User: The target is bacterial orotidine 5'-phosphate decarboxylase: MAKLVLALDFREREKLERILKEVEGAPIWVKVGLEAISAFGLSIISELKEKGFSVFVDMKLHDIPNTVESATRVITKIGADMLNVHCSGGKAMCSAAVFGAKDEVEKLGIKKPYVLGVTVLTSMGVEDLGAIGMRGTTRETVIRLASLGKEAGLDGIVSSAQEIKVLREYFGKDFVILTPGIRPLGNEINDQKRIATPSEAVKSGADFLVVGRPITAASSPKEAVNAILKEIEEAEKS
The starting nanobody, numbered sequentially along its chain, is: QVQLVESGGGLVQAEGSLRLSCLVSGDVSDDSLMGWYRQAPGKQREFVARIISDDLIKYADSVRGRFTISKDNSKKTLYLQMGSLQPEDTAVYYCRLVDDDAYWGQGTQVTVSS

The predicted pose of the binder on its target:
């Protein structure tokens, strides 16, 4: 069953708390990234866990292997259910993250978080990739980096909706795909591009769907969450 | 509209060789994922090999070392070179293409006699 991940991209505590009250009790994941962690510190992770959420810590770790292993142990210990690292940091760095998570949970007797890879940031095109030494198309680079991550023991990757079908075909069912930028049907009025709905992403093979403003800027965030959960459930049955 | 047409199937003796081709018509990108699947009578369709580019290739364990997948973008053709064929390789072989959408060919029969 695919999971809804609510992006909590806030710098102000009052705005965060307002949204959390609206969605309390919902069977969802939440994501905290650099903005929220910079504003509130890592303790926000345990706060969200105490409120009953599963937590994706979206820090995109990228450093030498020993540093990434150490950071991963800290994030795991505080209770993250998912974290990510840049695949471009290399196989040794990605393996260090996997080892840090596994060893830490073994010592603590807790559940291991998903360790996902980041391949190509959505802001980068072919020319940007070339400028940093990456050869080939964006798709080839995504698959190449994802392959490196899988060999290192990563559980899957973060991927745009456009690559879900290729990734699922290439890697099969034992590969986690988390997709940001999902917008429910009915949010198309101001969108000149084809958008990925929850139903489309689920049917293409995504395991986690990240939704931000369609929930946080909705007149009723609670109703927006419930509608998306229903859409996911219906897509799974069809 | 994208269409995939397989050719090169037939009857071959065990330990023999065969080369399958899949001609792609329609507008597809050079970095489309292409592959071969097969289905023996009474069994589910199973993965054989897939390719995006020369360095992004995967094989099923059952065919590794015996089959070689390749793609010629200038000819819009996918190939499967099959060697050391065994009776258990007998199946209908299907071409597959995945980019924004996914497509199947009609299949070509490969029969390996003992």
């Amino acid at each position: 069953m695919a999971k809804l991940v609510l992006a909590l991209d806030f710098r102000e505590r009052e705005k965060l708390e307002r949204i959390l009250k609206e969605v309390e009790g919902a069977p969802i994941w939440v994501k905290v990234g650099l903005e929220a962690i910079s504003a509130f510190g890592l303790s926000i992770i345990s706060e969200l866990k105490e409120k009953g959420f599963s937590v994706f810590v979206d820090m995109k770790l990228h450093d030498i292997p020993n540093t990434v292993e150490s950071a991963t142990r800290v994030i795991t210990k505080i209770g993250a259910d998912m974290l990510n690292v840049h695949c471009s940091g290399g196989k040794a760095m990605c393996s260090a993250a996997v080892f840090g998570a596994k060893d830490e949970v073994e010592k603590l007797g807790i559940k291991k978080p998903y360790v996902l890879g980041v391949t190509v940031l959505t802001s980068m095109g072919v020319e940007d990739l070339g400028a940093i030494g990456m050869r080939g198309t964006t798709r080839e680079t995504v698959i190449r980096l994802a392959s490196l991550g899988k060999e290192a023991g990563l559980d899957g990757i973060v991927s745009s909706a456009q690559e879900i079908k290729v990734l699922r075909e290439y890697f099969g069912k034992d590969f986690v795909i988390l997709t940001p930028g999902i917008r429910p049907l009915g949010n198309e009025i101001n969108d000149q591009k084809r958008i990925a709905t929850p139903s489309e992403a689920v049917k293409s093979g995504a395991d986690f769907l990240v939704v931000g403003r369609p929930i946080t800027a909705a007149s009723s965030p609670k109703e927006a969450v419930n509608a998306i959960l229903k859409e996911i459930e219906e897509a799974e049955k069809s | 509209q994208v269409q995939l047409v397989e050719s090169g199937g037939g009857l071959v003796q065990a330990e023999g060789s065969l080369r399958l081709s899949c001609l792609v018509s329609g507008d597809v990108s050079d970095d489309s994922l292409m592959g071969w699947y097969r289905q023996a009578p009474g069994k589910q369709r199973e993965f054989v090999a897939r390719i995006i580019s020369d360095d992004l290739i995967k094989y099923a364990d059952s065919v590794r070392g015996r089959f070689t997948i390749s793609k010629d973008n200038s000819k819009k053709t996918l190939y499967l070179q099959m060697g050391s064929l065994q009776p258990e390789d007998t199946a209908v072989y299907y071409c597959r293409l995945v980019d924004d959408d996914a497509y199947w060919g009609q299949g070509t029969q490969v029969t390996v006699s003992s």
Every structure and outcome here comes from prediction, and nothing has been measured in a lab.

The first round is D100E+D101K, in the binder's CDR3. D100 hydrogen-bonds through its backbone to target K165, and D101 forms a salt bridge with that lysine. What happens?

Advisor: The pair is predicted to be harmless but no better, so the starting sequence remains the working design. E100 rests against target Q162, while K101 only grazes K165. Losing the salt bridge costs surprisingly little, perhaps because the new contact offsets it.

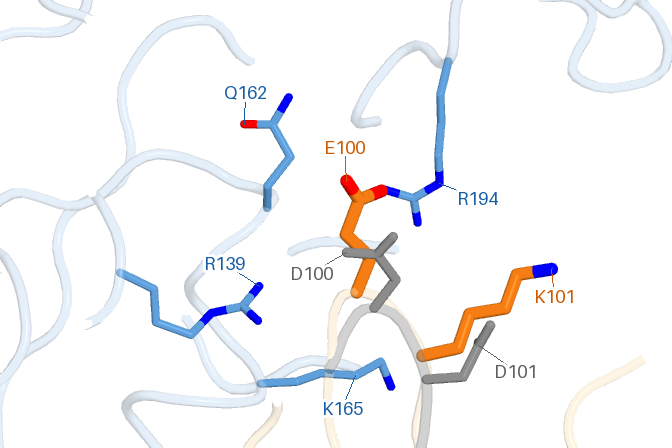
D100E+D101K near target Q162 and K165, with old side chains gray, new ones orange and target residues blue. These views use one predicted model apiece and draw its polar contacts as dashes; the text counts only contacts that most of the models share.

User: What about K58Q+D101E? Binder K58, in CDR2, lies against target Y170, and D101 pairs with K165.

Advisor: Predicted affinity rises sharply, and this becomes the working design. Q58 keeps the Y170 contact and hydrogen-bonds to its backbone, while binder R50 gives up its own bond there. E101 retains the salt bridge. The neutral amide may sit better beside R50 than a lysine does, or the longer acid may reach K165 more comfortably.

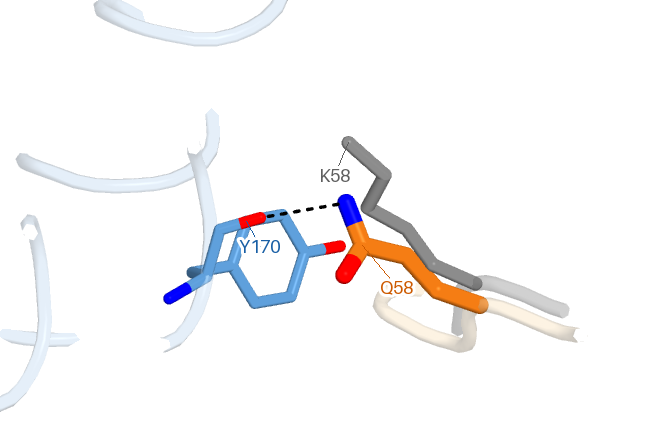
K58Q beside target Y170.

User: Next is I52V+Q58K, in CDR2. I52 touches target I143 and Y170, and Q58 bonds to the Y170 backbone.

Advisor: It scores far below the working design and is dropped. V52 touches the same residues, but K58 lacks the hydrogen bond, which returns to R50. That fits a preference for glutamine, though the smaller valine may also fill the hydrophobic patch less well.

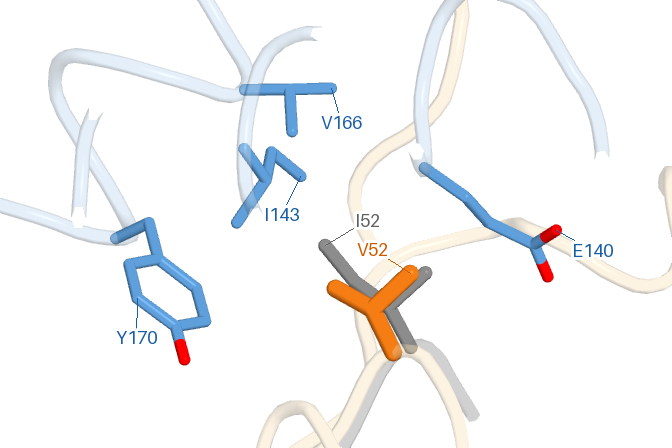
I52V near target I143 and Y170.

User: And L33N+D55L? L33, in CDR1, nestles against target V166, E169 and Y170. D55, in CDR2, forms a salt bridge with target R144.

Advisor: These mutations are expected to hurt badly and are not kept. The model cannot place the binder reliably, so there are no new contacts to read. Losing a nonpolar contact and a charge pair together is a plausible cause.

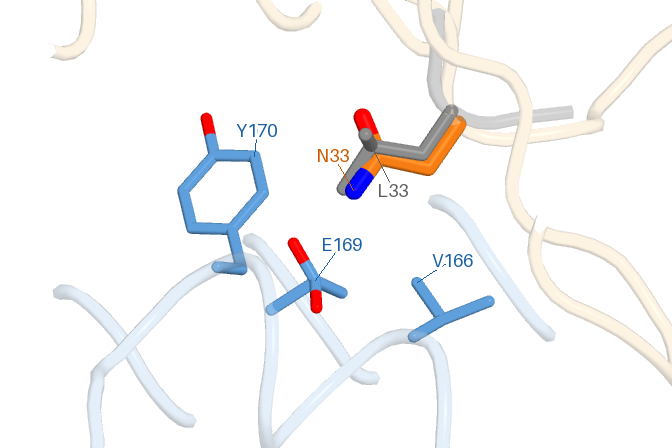
L33N with target V166, E169 and Y170.

User: How does S32A+L56K fare? S32, in CDR1, only brushes target R139. L56, in CDR2, lies across target E140, I143 and R144.

Advisor: Predicted affinity falls steeply, so the working design stands. A32 stays at the margin, K56 loses E140, and binder I52 shifts from Y170 toward R139. A positive charge beside R144 and the nonpolar I143 is the likelier problem, although it is not tested alone.

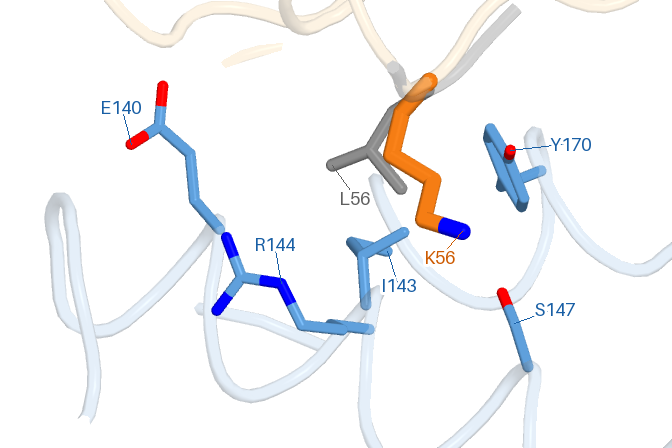
L56K near target E140, I143 and R144.

User: What about L33N+D55Y, again changing the leucine against V166, E169 and Y170 and the aspartate paired with R144?

Advisor: This is predicted to be very harmful and is set aside. N33 hardly reaches the leucine's partners, and Y55 finds no lasting contact. Asparagine is probably too polar for that patch, and tyrosine cannot replace a salt bridge. Both L33N variants also remove D55, so the effects cannot be separated.

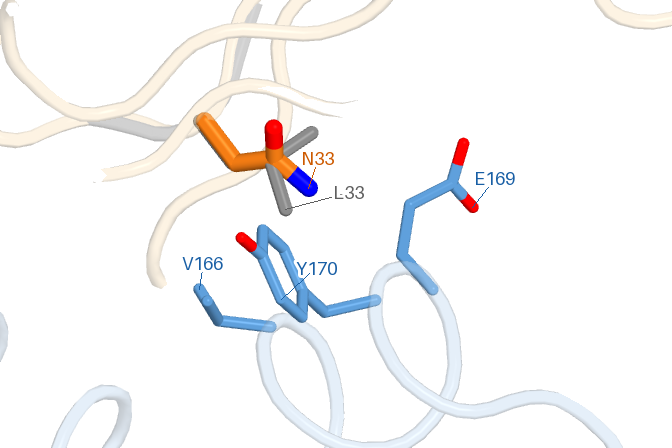
L33N facing target V166, E169 and Y170.

User: Now S32A+D100L. S32 skims R139, and the D100 backbone bonds to K165.

Advisor: The pair scores above the working design and replaces it. A32 still skims R139, and L100 leans on Q162 instead of bonding to K165. Binder D31 gains a backbone hydrogen bond to R139, while binder R96 sits less closely against E169. Leucine may cover Q162 usefully, but E100 reached it too, and alanine's share is unknown.

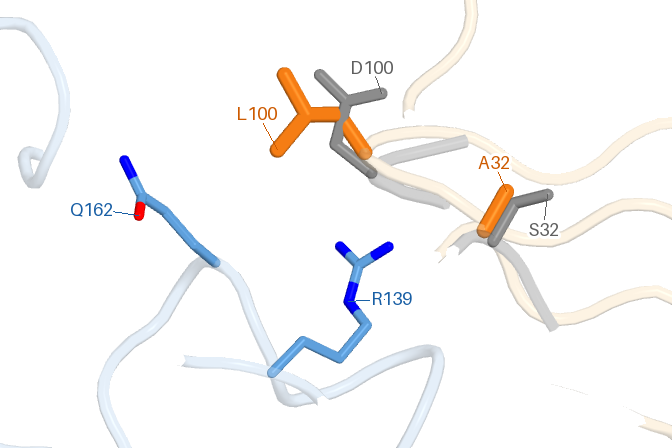
D100L and S32A near target Q162 and R139.

User: What does R50Y+Q58F do? R50, in CDR2, touches E169 and Y170 and bonds to the E169 backbone. Q58 bonds to the Y170 backbone.

Advisor: Predicted affinity drops a long way, and neither mutation is kept. Y50 preserves the arginine's contacts and even adds a hydrogen bond to E169, but F58 makes only glancing contact with Y170. Losing the positive charge near E169 or the glutamine's hydrogen bond may outweigh that gain.

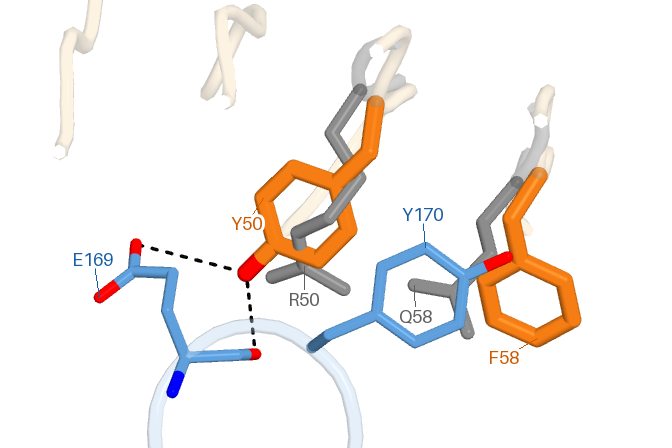
R50Y+Q58F beside target E169 and Y170.

User: Consider I52R+R96S. I52 sits against I143 and Y170, and R96, in CDR3, forms a salt bridge with E169.

Advisor: The variant scores far below the working design and is discarded. No dependable binding arrangement emerges. Arginine probably suits the hydrophobic patch poorly, and serine leaves E169 without that charged partner.

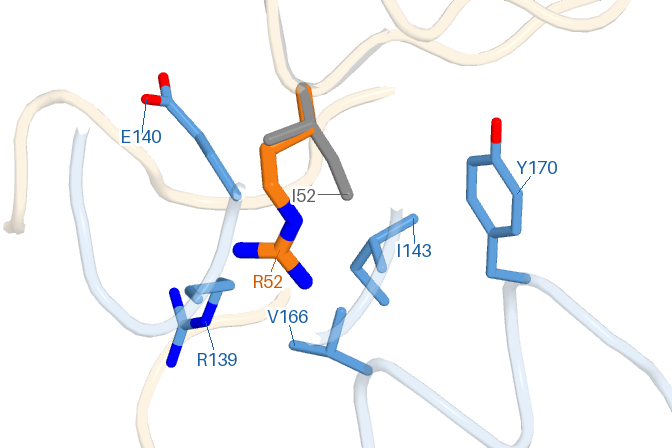
I52R laid onto the earlier design's pose, near target R139, I143 and Y170.

User: What about D31T+Q58W? D31, in CDR1, touches target T137, R139 and E140, hydrogen-bonds to T137, and holds R139 by a salt bridge and a backbone bond. Q58 bonds to Y170.

Advisor: A large fall in affinity is predicted, so the working design stays. T31 keeps the backbone bond and touches T137, but loses the salt bridge and the T137 hydrogen bond. W58 scarcely meets Y170. Binder S53 gains a hydrogen bond to E140, apparently too little to compensate.

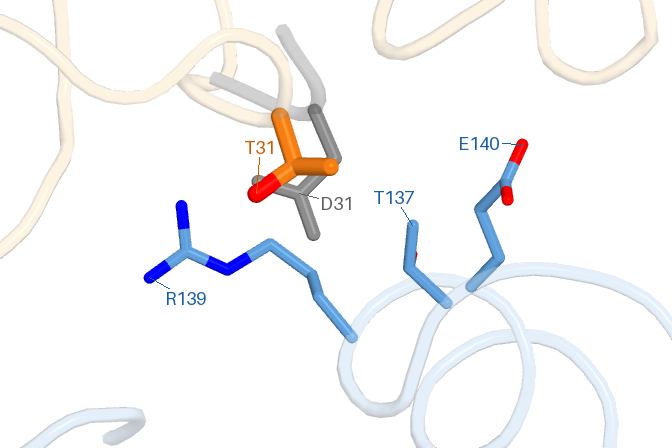
D31T near target T137, R139 and E140.

User: And D31E+R50K? D31 engages T137, R139 and E140, while R50 lies against E169 and Y170.

Advisor: Although both charges are preserved, this is expected to hurt greatly and is not adopted. E31 still bonds to T137 but loses the R139 salt bridge. K50 keeps the E169 backbone bond with less contact there, and Q58 loses its bond to Y170. Side-chain length and shape seem to matter as well as charge.

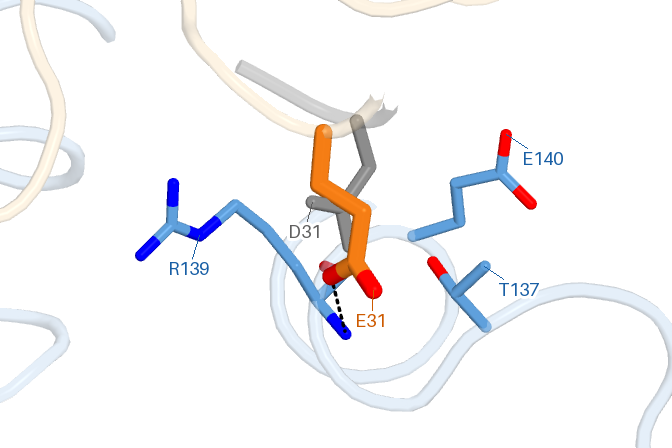
D31E beside target T137, R139 and E140.

User: Next comes R96A+L100F. R96 pairs with E169, and L100 rests on Q162.

Advisor: It scores below the working design, a plain loss though not a large one, and is dropped. A96 has no stable contact, and binder V98 loses touch with E169. F100 reaches Q162 and target R194. R50 takes over the E169 salt bridge, which may cushion the loss.

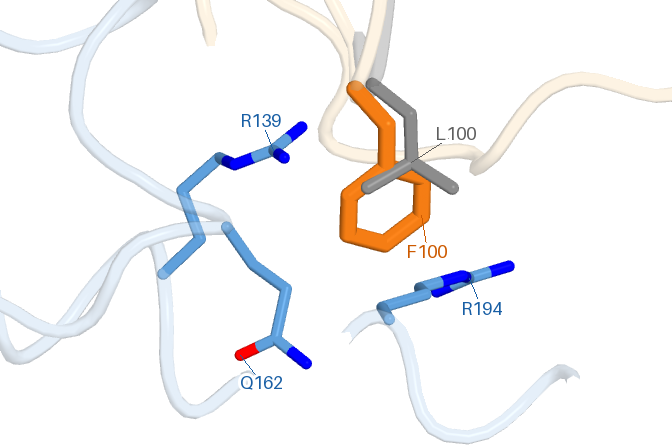
L100F near target Q162 and R194.

User: How about D31G+Q58W? D31 ties into T137, R139 and E140, and Q58 bonds to the Y170 backbone.

Advisor: The combination is predicted to be strongly harmful and is not carried forward. G31 retains only the backbone bond to R139. This time W58 touches I143 and Y170 and hydrogen-bonds to Y170, but binder L33 and I52 both lose that tyrosine. The bulky ring may displace them, while glycine offers no side chain to replace the aspartate's.

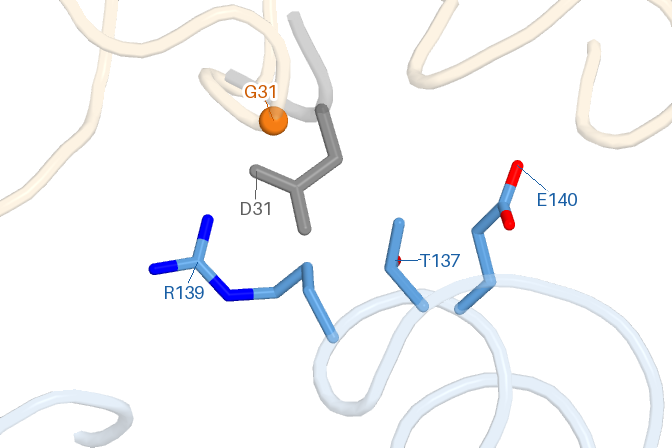
D31G near target T137, R139 and E140.

User: What happens with D31E+L33W, in CDR1? D31 engages T137, R139 and E140, and L33 fits against V166, E169 and Y170.

Advisor: Predicted affinity falls heavily, leaving the working design unchanged. The binder's placement is too uncertain to interpret. Tryptophan may overcrowd the leucine's space, and glutamate may again miss the R139 salt bridge.

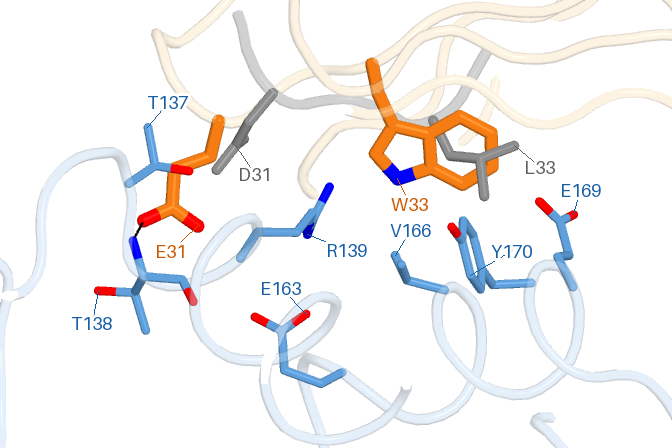
D31E+L33W with target T137, R139, V166, E169 and Y170.

User: And L33Y+E101Y? L33 contacts V166, E169 and Y170, and E101 pairs with K165.

Advisor: This scores far below the working design and is not kept. The model finds no convincing way to dock it. A ring at position 33 may be too large. Losing the K165 salt bridge could contribute, although the first round tolerated that.

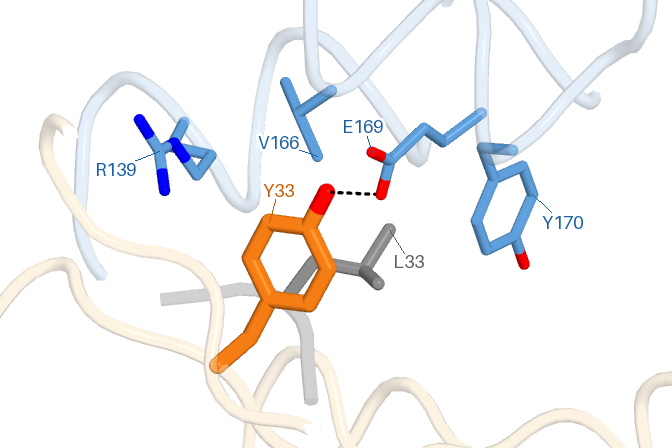
L33Y near target V166, E169 and Y170.

User: Which design comes out best, and what does this target want?

Advisor: The best carries S32A+K58Q+D100L+D101E. It has a confidently modelled interface and scores far above the start.

Its sequence is: QVQLVESGGGLVQAEGSLRLSCLVSGDVSDDALMGWYRQAPGKQREFVARIISDDLIQYADSVRGRFTISKDNSKKTLYLQMGSLQPEDTAVYYCRLVDLEAYWGQGTQVTVSS

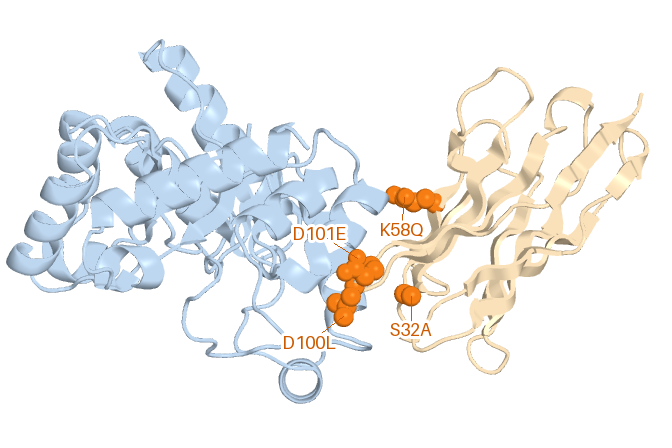
The final complex, with the target pale blue, the binder pale orange and side chains that differ from the start as orange spheres.

The predictions favor medium-sized aliphatic side chains on the target's helical surface around I143, V166 and Y170, supplied by binder L33, I52 and L56, with V98 alongside. They also favor matched charges nearby: binder D31 and D99 with target R139, D55 with R144, E101 with K165, and R96 with E169. Binder Y37 and R50 add hydrogen bonds to E169, and Q58 bonds to the Y170 backbone. Position 100 seems more permissive, with leucine against Q162 in the best design.

The predictions disfavor asparagine or aromatic rings at binder position 33, positive charges at 52 and 56, and lysine or aromatics at 58. They also disfavor replacing D31, R50, D55 or R96, even with the same charge at 31 and 50. Because mutations always come in pairs, each single-position preference remains an inference.